Scientist: The target is an immunity protein from Pseudomonas: MEAFECVSRSKSSTAKLEQAVRQENLRDLLSVLAIGLAFPSIDTLFGRYRFEVIARGELWRTYEELFREGVLAEGNAAVAIPGPNWEIPEFMIDKRYEE

The starting binder is a nanobody, numbered sequentially along its chain: EVQLVESGGGVVQPGGSLRLSCVASRIISSTDPMAWYRQTPGNQRDWLATIPGSIFIFYADSVKGRFTVSRDNAKNTVYLQMNSLRPEDTALYYCRDLKRDYWGQGTLVTVSS

The two are predicted to dock like this:
Amino acid sequence: MEAFECVSRSKSSTAKLEQAVRQENLRDLLSVLAIGLAFPSIDTLFGRYRFEVIARGELWRTYEELFREGVLAEGNAAVAIPGPNWEIPEFMIDKRYEE
Amino acid sequence: EVQLVESGGGVVQPGGSLRLSCVASRIISSTDPMAWYRQTPGNQRDWLATIPGSIFIFYADSVKGRFTVSRDNAKNTVYLQMNSLRPEDTALYYCRDLKRDYWGQGTLVTVSS
Repeated sequence: MEAFECVSRSKSSTAKLEQAVRQENLRDLLSVLAIGLAFPSIDTLFGRYRFEVIARGELWRTYEELFREGVLAEGNAAVAIPGPNWEIPEFMIDKRYEE
Repeated sequence: EVQLVESGGGVVQPGGSLRLSCVASRIISSTDPMAWYRQTPGNQRDWLATIPGSIFIFYADSVKGRFTVSRDNAKNTVYLQMNSLRPEDTALYYCRDLKRDYWGQGTLVTVSS
């Protein structure tokens, strides 16, 4: 089995997401979250675990910048897809949340 | 040109399971974002799941808890494990390389009552 588990069956995956929201670079994390979550869901996560970026207007501003810079592109639903400038963030290259 | 080839489709009874495979013709990195979609006649392709790299896998609400995505980069393969299948899951299933915007030709899943 890969050291990485693709099946989310435990609170461990939720804990890893919370940890990432609390501590990771905002642009890096948003570039990953936005290709699977619509903005209202992202807003809820940050509201719960990292409210200061919402209070400072940083969350929406950064989200908008990712589209403007070609990191994200519009998808078929309210969920984005990677744009031409999308790159895997350092925390995933480093396998920071893998067991 | 990169080719993505889906396989594993077939006919299954409601409540059954199937595992779909998506094999790429060139090496895919554990960092390449991949996704699964499905399509019924006369409708647009519906997003099902995204595996952005190695972690933080995302699912559409309609399949969450029943479908699981995994990848085996040594085999250039992404999998879709489908459990508790329902007649409404009958569709043509596609994988997609999200960054390069390549699609497979699809594999048909029929859940017959």

Where do they meet?

Colleague: The binder's CDR2 lies across a largely hydrophobic surface that includes the target's L17, V32, L33 and I35, and reaches Y97 and E98 near its C-terminus. CDR1 and CDR3 meet the target's P82, W86 and I88. All structures and binding outcomes here are computed, not measured.

Scientist: How does F58L, in CDR2, affect the bound state?

Colleague: It is predicted to destabilise it greatly. Leucine touches the same target residues as phenylalanine, L33, G36 and L37, so the contacts alone don't explain the loss. The flat ring may fit that surface more closely.

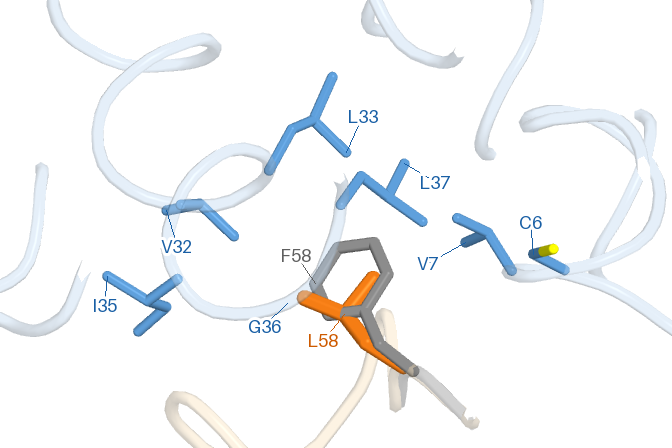
F58L beside the target's L33, G36 and L37, with the old side chain gray, the new one orange and target residues blue. Throughout, dashed lines are the polar contacts of just the one model drawn; the discussion ignores those that don't recur across predictions.

Scientist: Would G53I, also in CDR2, compromise the binder's hold?

Colleague: Yes, severely, in the prediction. Glycine grazes the target's M92, and isoleucine rests against it. Despite gains elsewhere, the binder's S54 loses its hydrogen bond to the target's E98, and the binder's F56 leaves F91 and Y97. A branched side chain may distort this loop.

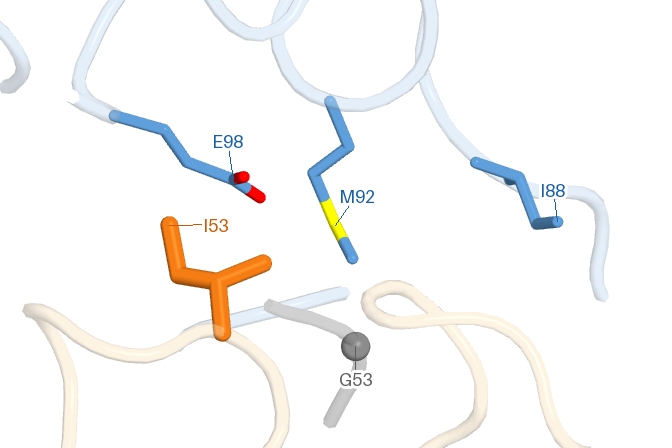
G53I with the target's I88, M92 and E98.

Scientist: Rate K99A, in CDR3, as a change to binding.

Colleague: Very harmful, by prediction. Lysine donates a hydrogen bond to the backbone of the target's W86. Alanine has neither the reach nor the donor group, and makes no lasting contact. The pose shifts, suggesting that the lysine anchors the binder.

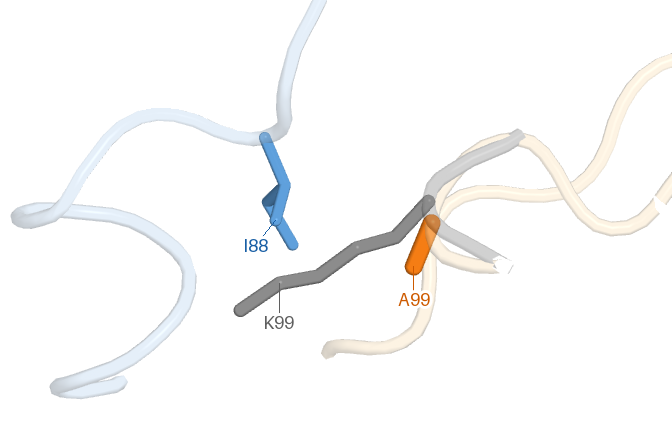
K99A near the target's I88, with the old binder laid onto the new pose.

Scientist: Suppose I claim that the F58W mutant binds better than the parent.

Colleague: The prediction disagrees: it binds far worse. Tryptophan keeps the contacts with the target's L33, G36 and L37, adds I35 and hydrogen-bonds to the V32 backbone. However, the binder's T50 loses its hydrogen bond to the I35 backbone, and its F56 leaves A20. The larger ring may displace its neighbours.

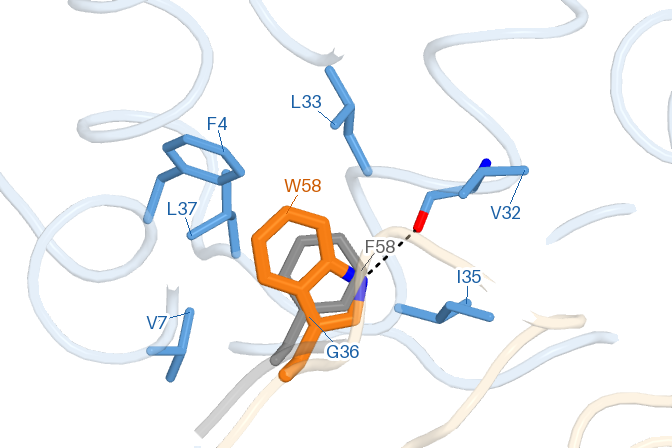
F58W with the target's V32, L33, I35, G36 and L37.

Scientist: Up, down or flat: binding after S54G, in CDR2?

Colleague: Predicted up, so this mutant becomes the parent. Serine's hydrogen bond to the target's E98 goes, and glycine only brushes Y97 and E98. The pose shifts: the binder's P33, W47 and I55 gain the target's I35, V79 and V7, respectively, while its T50 loses the hydrogen bond to I35 and its F56 leaves K16 and L17. Glycine's flexibility may let the loop settle differently.

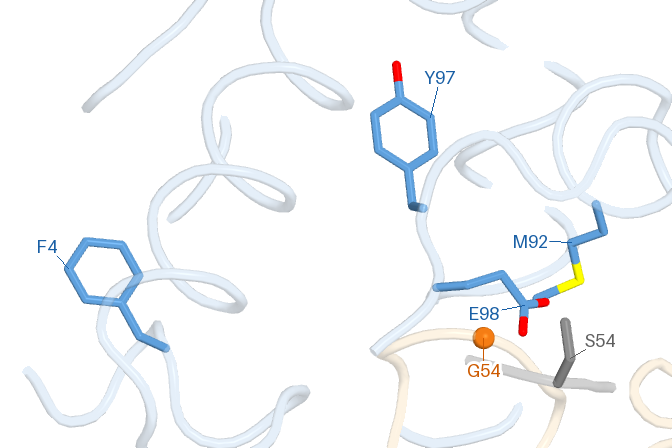
S54G with the target's M92, Y97 and E98.

Scientist: Where does P33F, in CDR1, land relative to the parent?

Colleague: Far below it in predicted binding. Phenylalanine keeps proline's contacts with the target's I35 and W86 and adds P82. Yet the binder's T31, P52 and I55 lose M92, I35 and V7, respectively. The ring is probably too bulky to sit here without disturbing the rest.

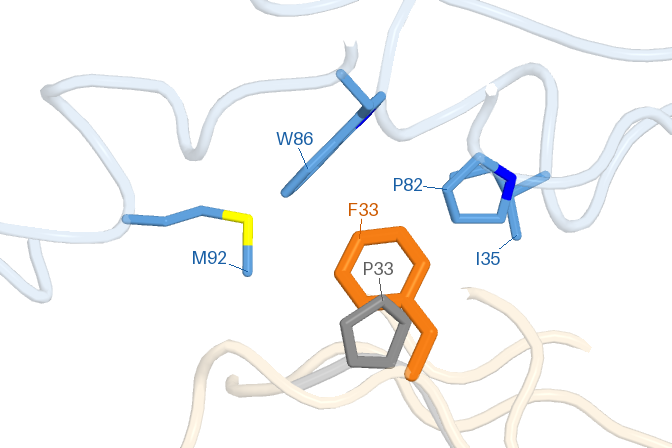
P33F with the target's I35, P82 and W86.

Scientist: What does I55L, in CDR2, do to the bound state?

Colleague: It strongly destabilises the modelled complex. Isoleucine touches the target's V7, S13, K16, L17, Y97 and E98, and shares a backbone hydrogen bond with Y97. Leucine retains only the packing against K16 and Y97, and the binder's W47 and I57 lose contacts too. These side chains are isomers, so the position of the branch seems to matter.

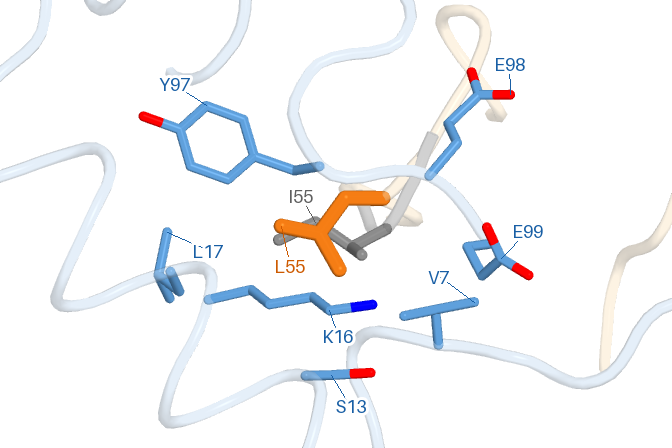
I55L with the target's V7, S13, K16, L17 and Y97.

Scientist: Would I55R weaken the hold?

Colleague: Yes, a large loss is expected. Arginine lies against the target's E98 and E99, giving up isoleucine's place by V7, S13, K16 and L17 and the backbone bond to Y97. The pose shifts too. Nearby acidic residues apparently cannot make up for the lost hydrophobic fit.

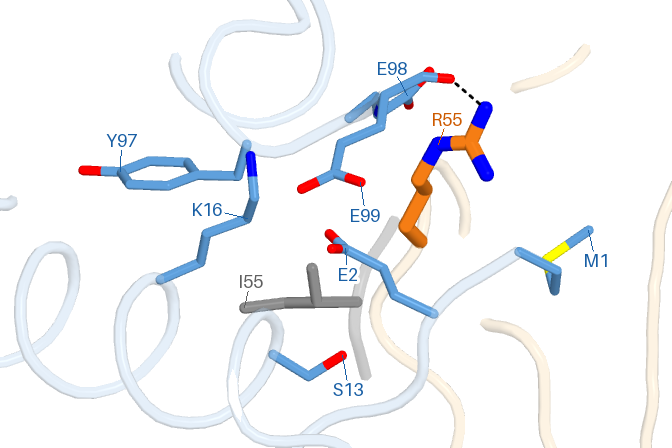
I55R with the target's K16, Y97, E98 and E99.

Scientist: How do you rate P52L, in CDR2?

Colleague: Beneficial for predicted binding, and it joins S54G in the parent. Leucine keeps proline's contacts with the target's V32 and I35 and extends to W86. The binder's F56 gains Y97, although its I55 leaves E98 and its F58 leaves I35. The longer nonpolar side chain probably fills this hydrophobic patch more fully.

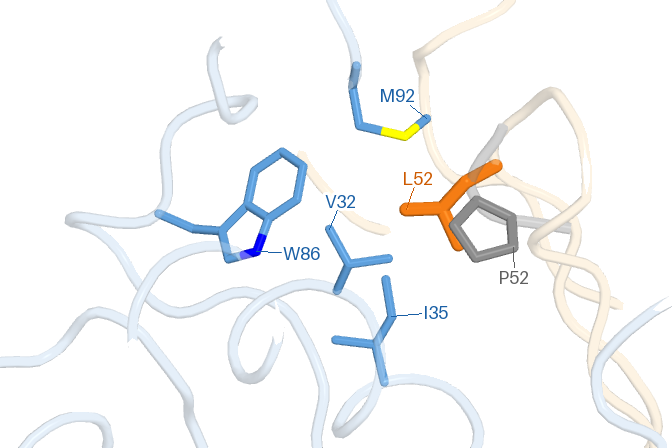
P52L with the target's V32, I35 and W86.

Scientist: Say I claim that G54K improves on this parent. Do you agree?

Colleague: No, predicted binding is about equal, and glycine stays. Lysine lies against the target's E98, which glycine only skims, and forms a backbone hydrogen bond to it. In exchange, the binder's I55 loses its backbone bond to Y97, and its F56 loses Y97 as well. The gains and losses may cancel.

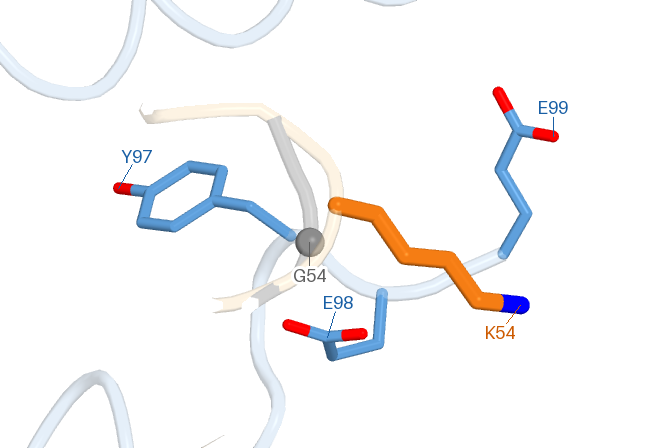
G54K with the target's Y97, E98 and E99.

Scientist: Does binding go up, down or stay flat with P33L?

Colleague: Flat, as computed, so proline stays. Leucine keeps the target's W86 and adds P82. The binder's L52 trades I35 for I88 and M92, and its T31 loses M92. This position seems to accept a moderate aliphatic side chain more readily than an aromatic ring.

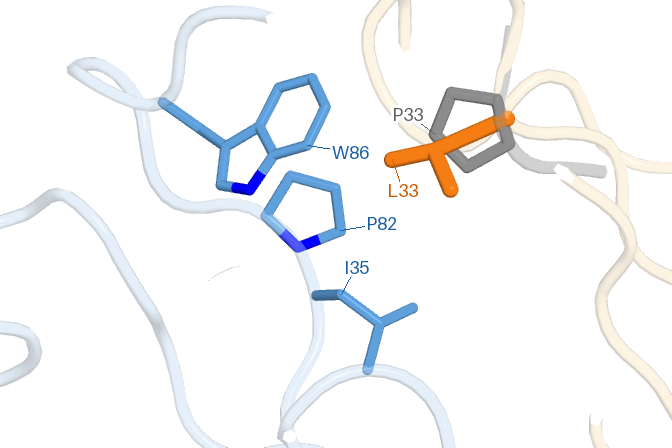
P33L with the target's I35, P82 and W86.

Scientist: Where does the G54H mutant stand against the parent?

Colleague: Below it in predicted binding. Like lysine, histidine replaces glycine's light touch with packing and a backbone hydrogen bond to the target's E98, at the cost of the same contacts with Y97. The contacts don't explain why it fares worse than lysine, though a rigid ring may be harder to accommodate.

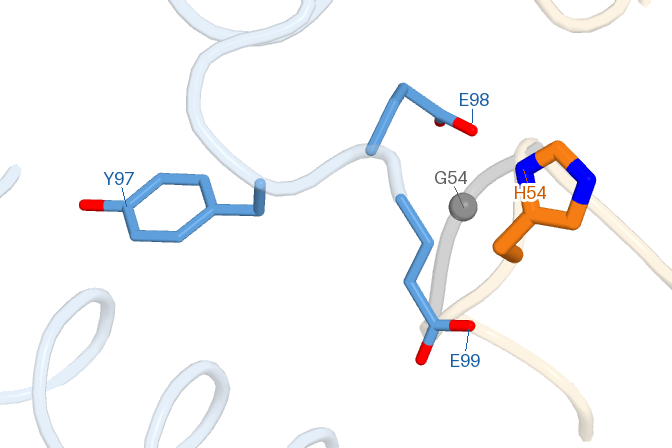
G54H with the target's Y97, E98 and E99.

Scientist: How would you characterise the effect of R96Q, in CDR3?

Colleague: The bound state is predicted to be destabilised. Arginine only just reaches the target's I81, and glutamine makes no consistent contact. That hardly accounts for the loss. Arginine's charge, or some role in shaping the binder's loop, might matter.

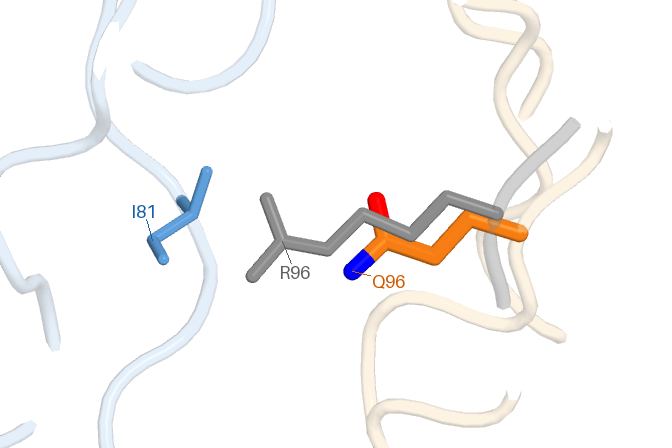
R96Q with the target's I81.

Scientist: Is F58I likely to loosen the binder's grip?

Colleague: Yes, drastically, according to the prediction. Phenylalanine covers the target's L33, G36 and L37, but with isoleucine the binder cannot be placed reliably, so its contacts are unknown. Together with leucine and tryptophan, this suggests a need for phenylalanine's particular size and shape.

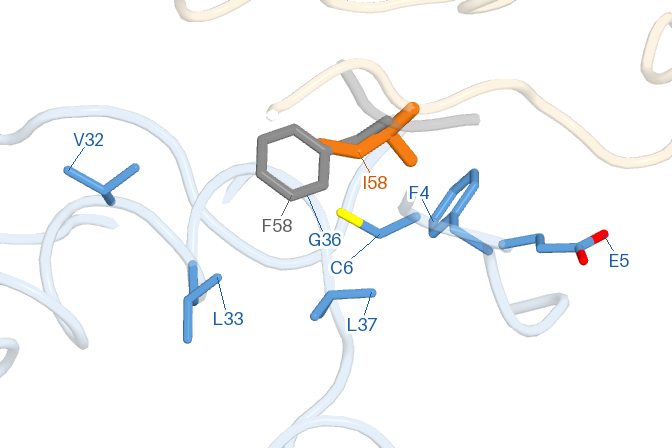
F58I with the target's V32, L33, G36 and L37.

Scientist: What is your rating of S30G, in CDR1?

Colleague: Neutral for predicted binding, so it isn't kept. Serine has only a glancing contact with the target's K95, and glycine has none that persists. The hydroxyl appears to contribute little.

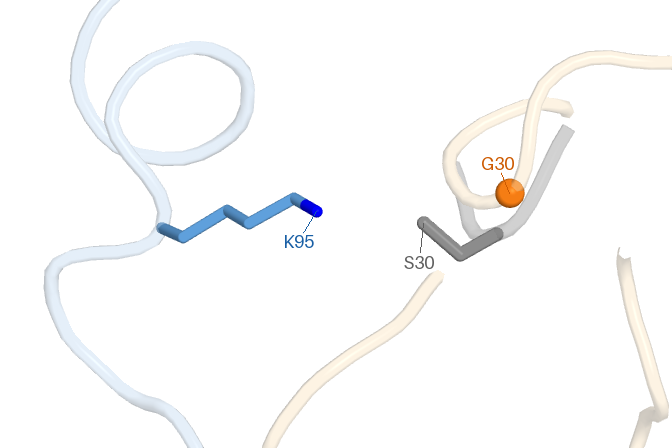
S30G with the target's K95.

Scientist: And if I claim that S29F, in CDR1, makes a better binder?

Colleague: I disagree, since the two are predicted to bind about equally, and serine stays. Neither side chain engages the target steadily, though in the mutant the binder's T31 loses the target's M92. A hydrophobic ring presumably offers little with no surface to lie against.

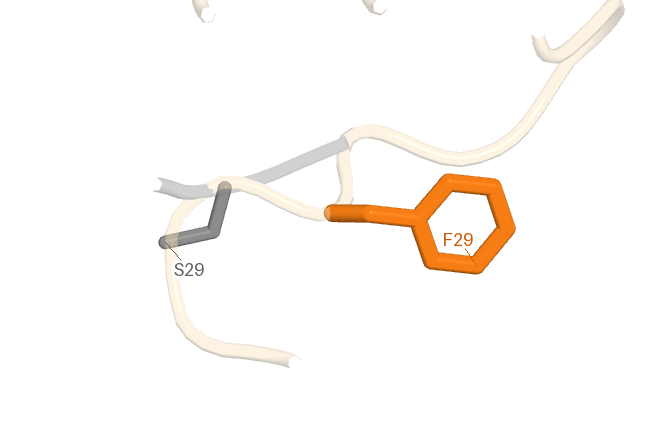
S29F, with no target residue close enough to be drawn.

Scientist: Up, down or flat for S30D?

Colleague: Up in the prediction, and it is carried forward. Serine skims the target's K95, whereas aspartate sits near the target's E98, a like charge that would normally repel it. Meanwhile the binder's L52 trades I35 for I88 and M92, and its T31 loses M92. P33L shows that same rearrangement without a benefit, so the contacts don't explain the gain. Attraction to K95 is conceivable, but no salt bridge appears.

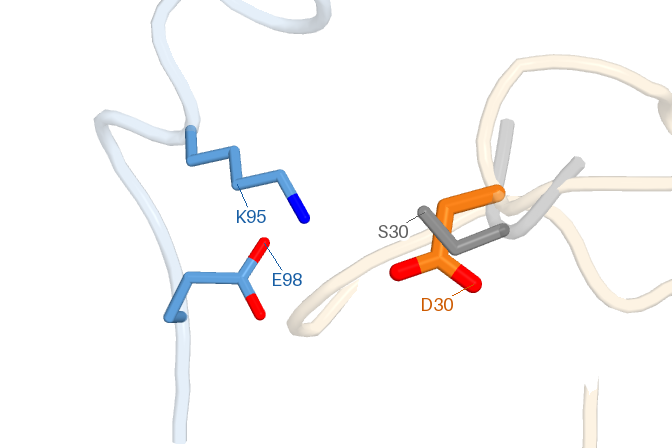
S30D with the target's K95 and E98.

Scientist: Which design comes out best overall?

Colleague: The one carrying S30D, P52L and S54G, which is predicted to bind far better than the start, with a confidently modelled interface: EVQLVESGGGVVQPGGSLRLSCVASRIISDTDPMAWYRQTPGNQRDWLATILGGIFIFYADSVKGRFTVSRDNAKNTVYLQMNSLRPEDTALYYCRDLKRDYWGQGTLVTVSS

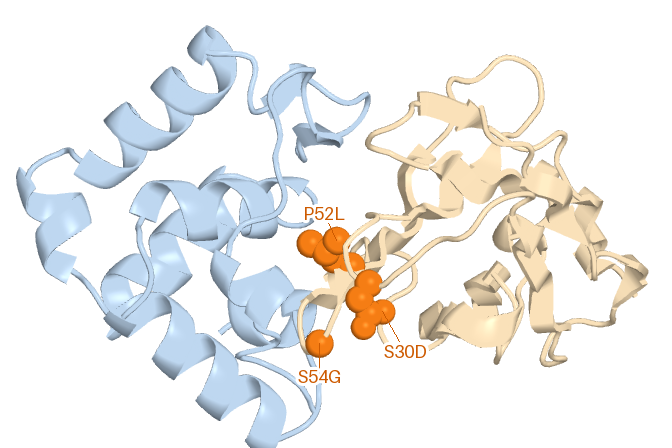
The whole final complex, with the target pale blue, the binder pale orange and the side chains that differ from the start as orange spheres.

Scientist: So what does this target want from a binder?

Colleague: The predictions favor a closely fitted hydrophobic CDR2. That means leucine at 52 against the target's V32, W86, I88 and M92, isoleucine at 55 against S13, K16, L17 and Y97, and phenylalanine at 58 over V7, L33, G36 and L37. The binder's F56 also lies among the target's L29, V32, L33, F91, M92 and Y97, although no substitution tests it.

They also favor glycine at 53, glycine or lysine at 54, and a lysine at 99 that reaches the target's W86 backbone. Position 33 takes proline or leucine. Arginine at 96 and aspartate at 30 are preferred for reasons that remain unclear.

They argue against isoleucine at 53, aromatic rings at 33 or 54, and assuming that similar hydrophobic residues are interchangeable at 55 or 58. An extra contact or hydrogen bond is no guarantee of better predicted binding, especially when neighbouring residues lose theirs.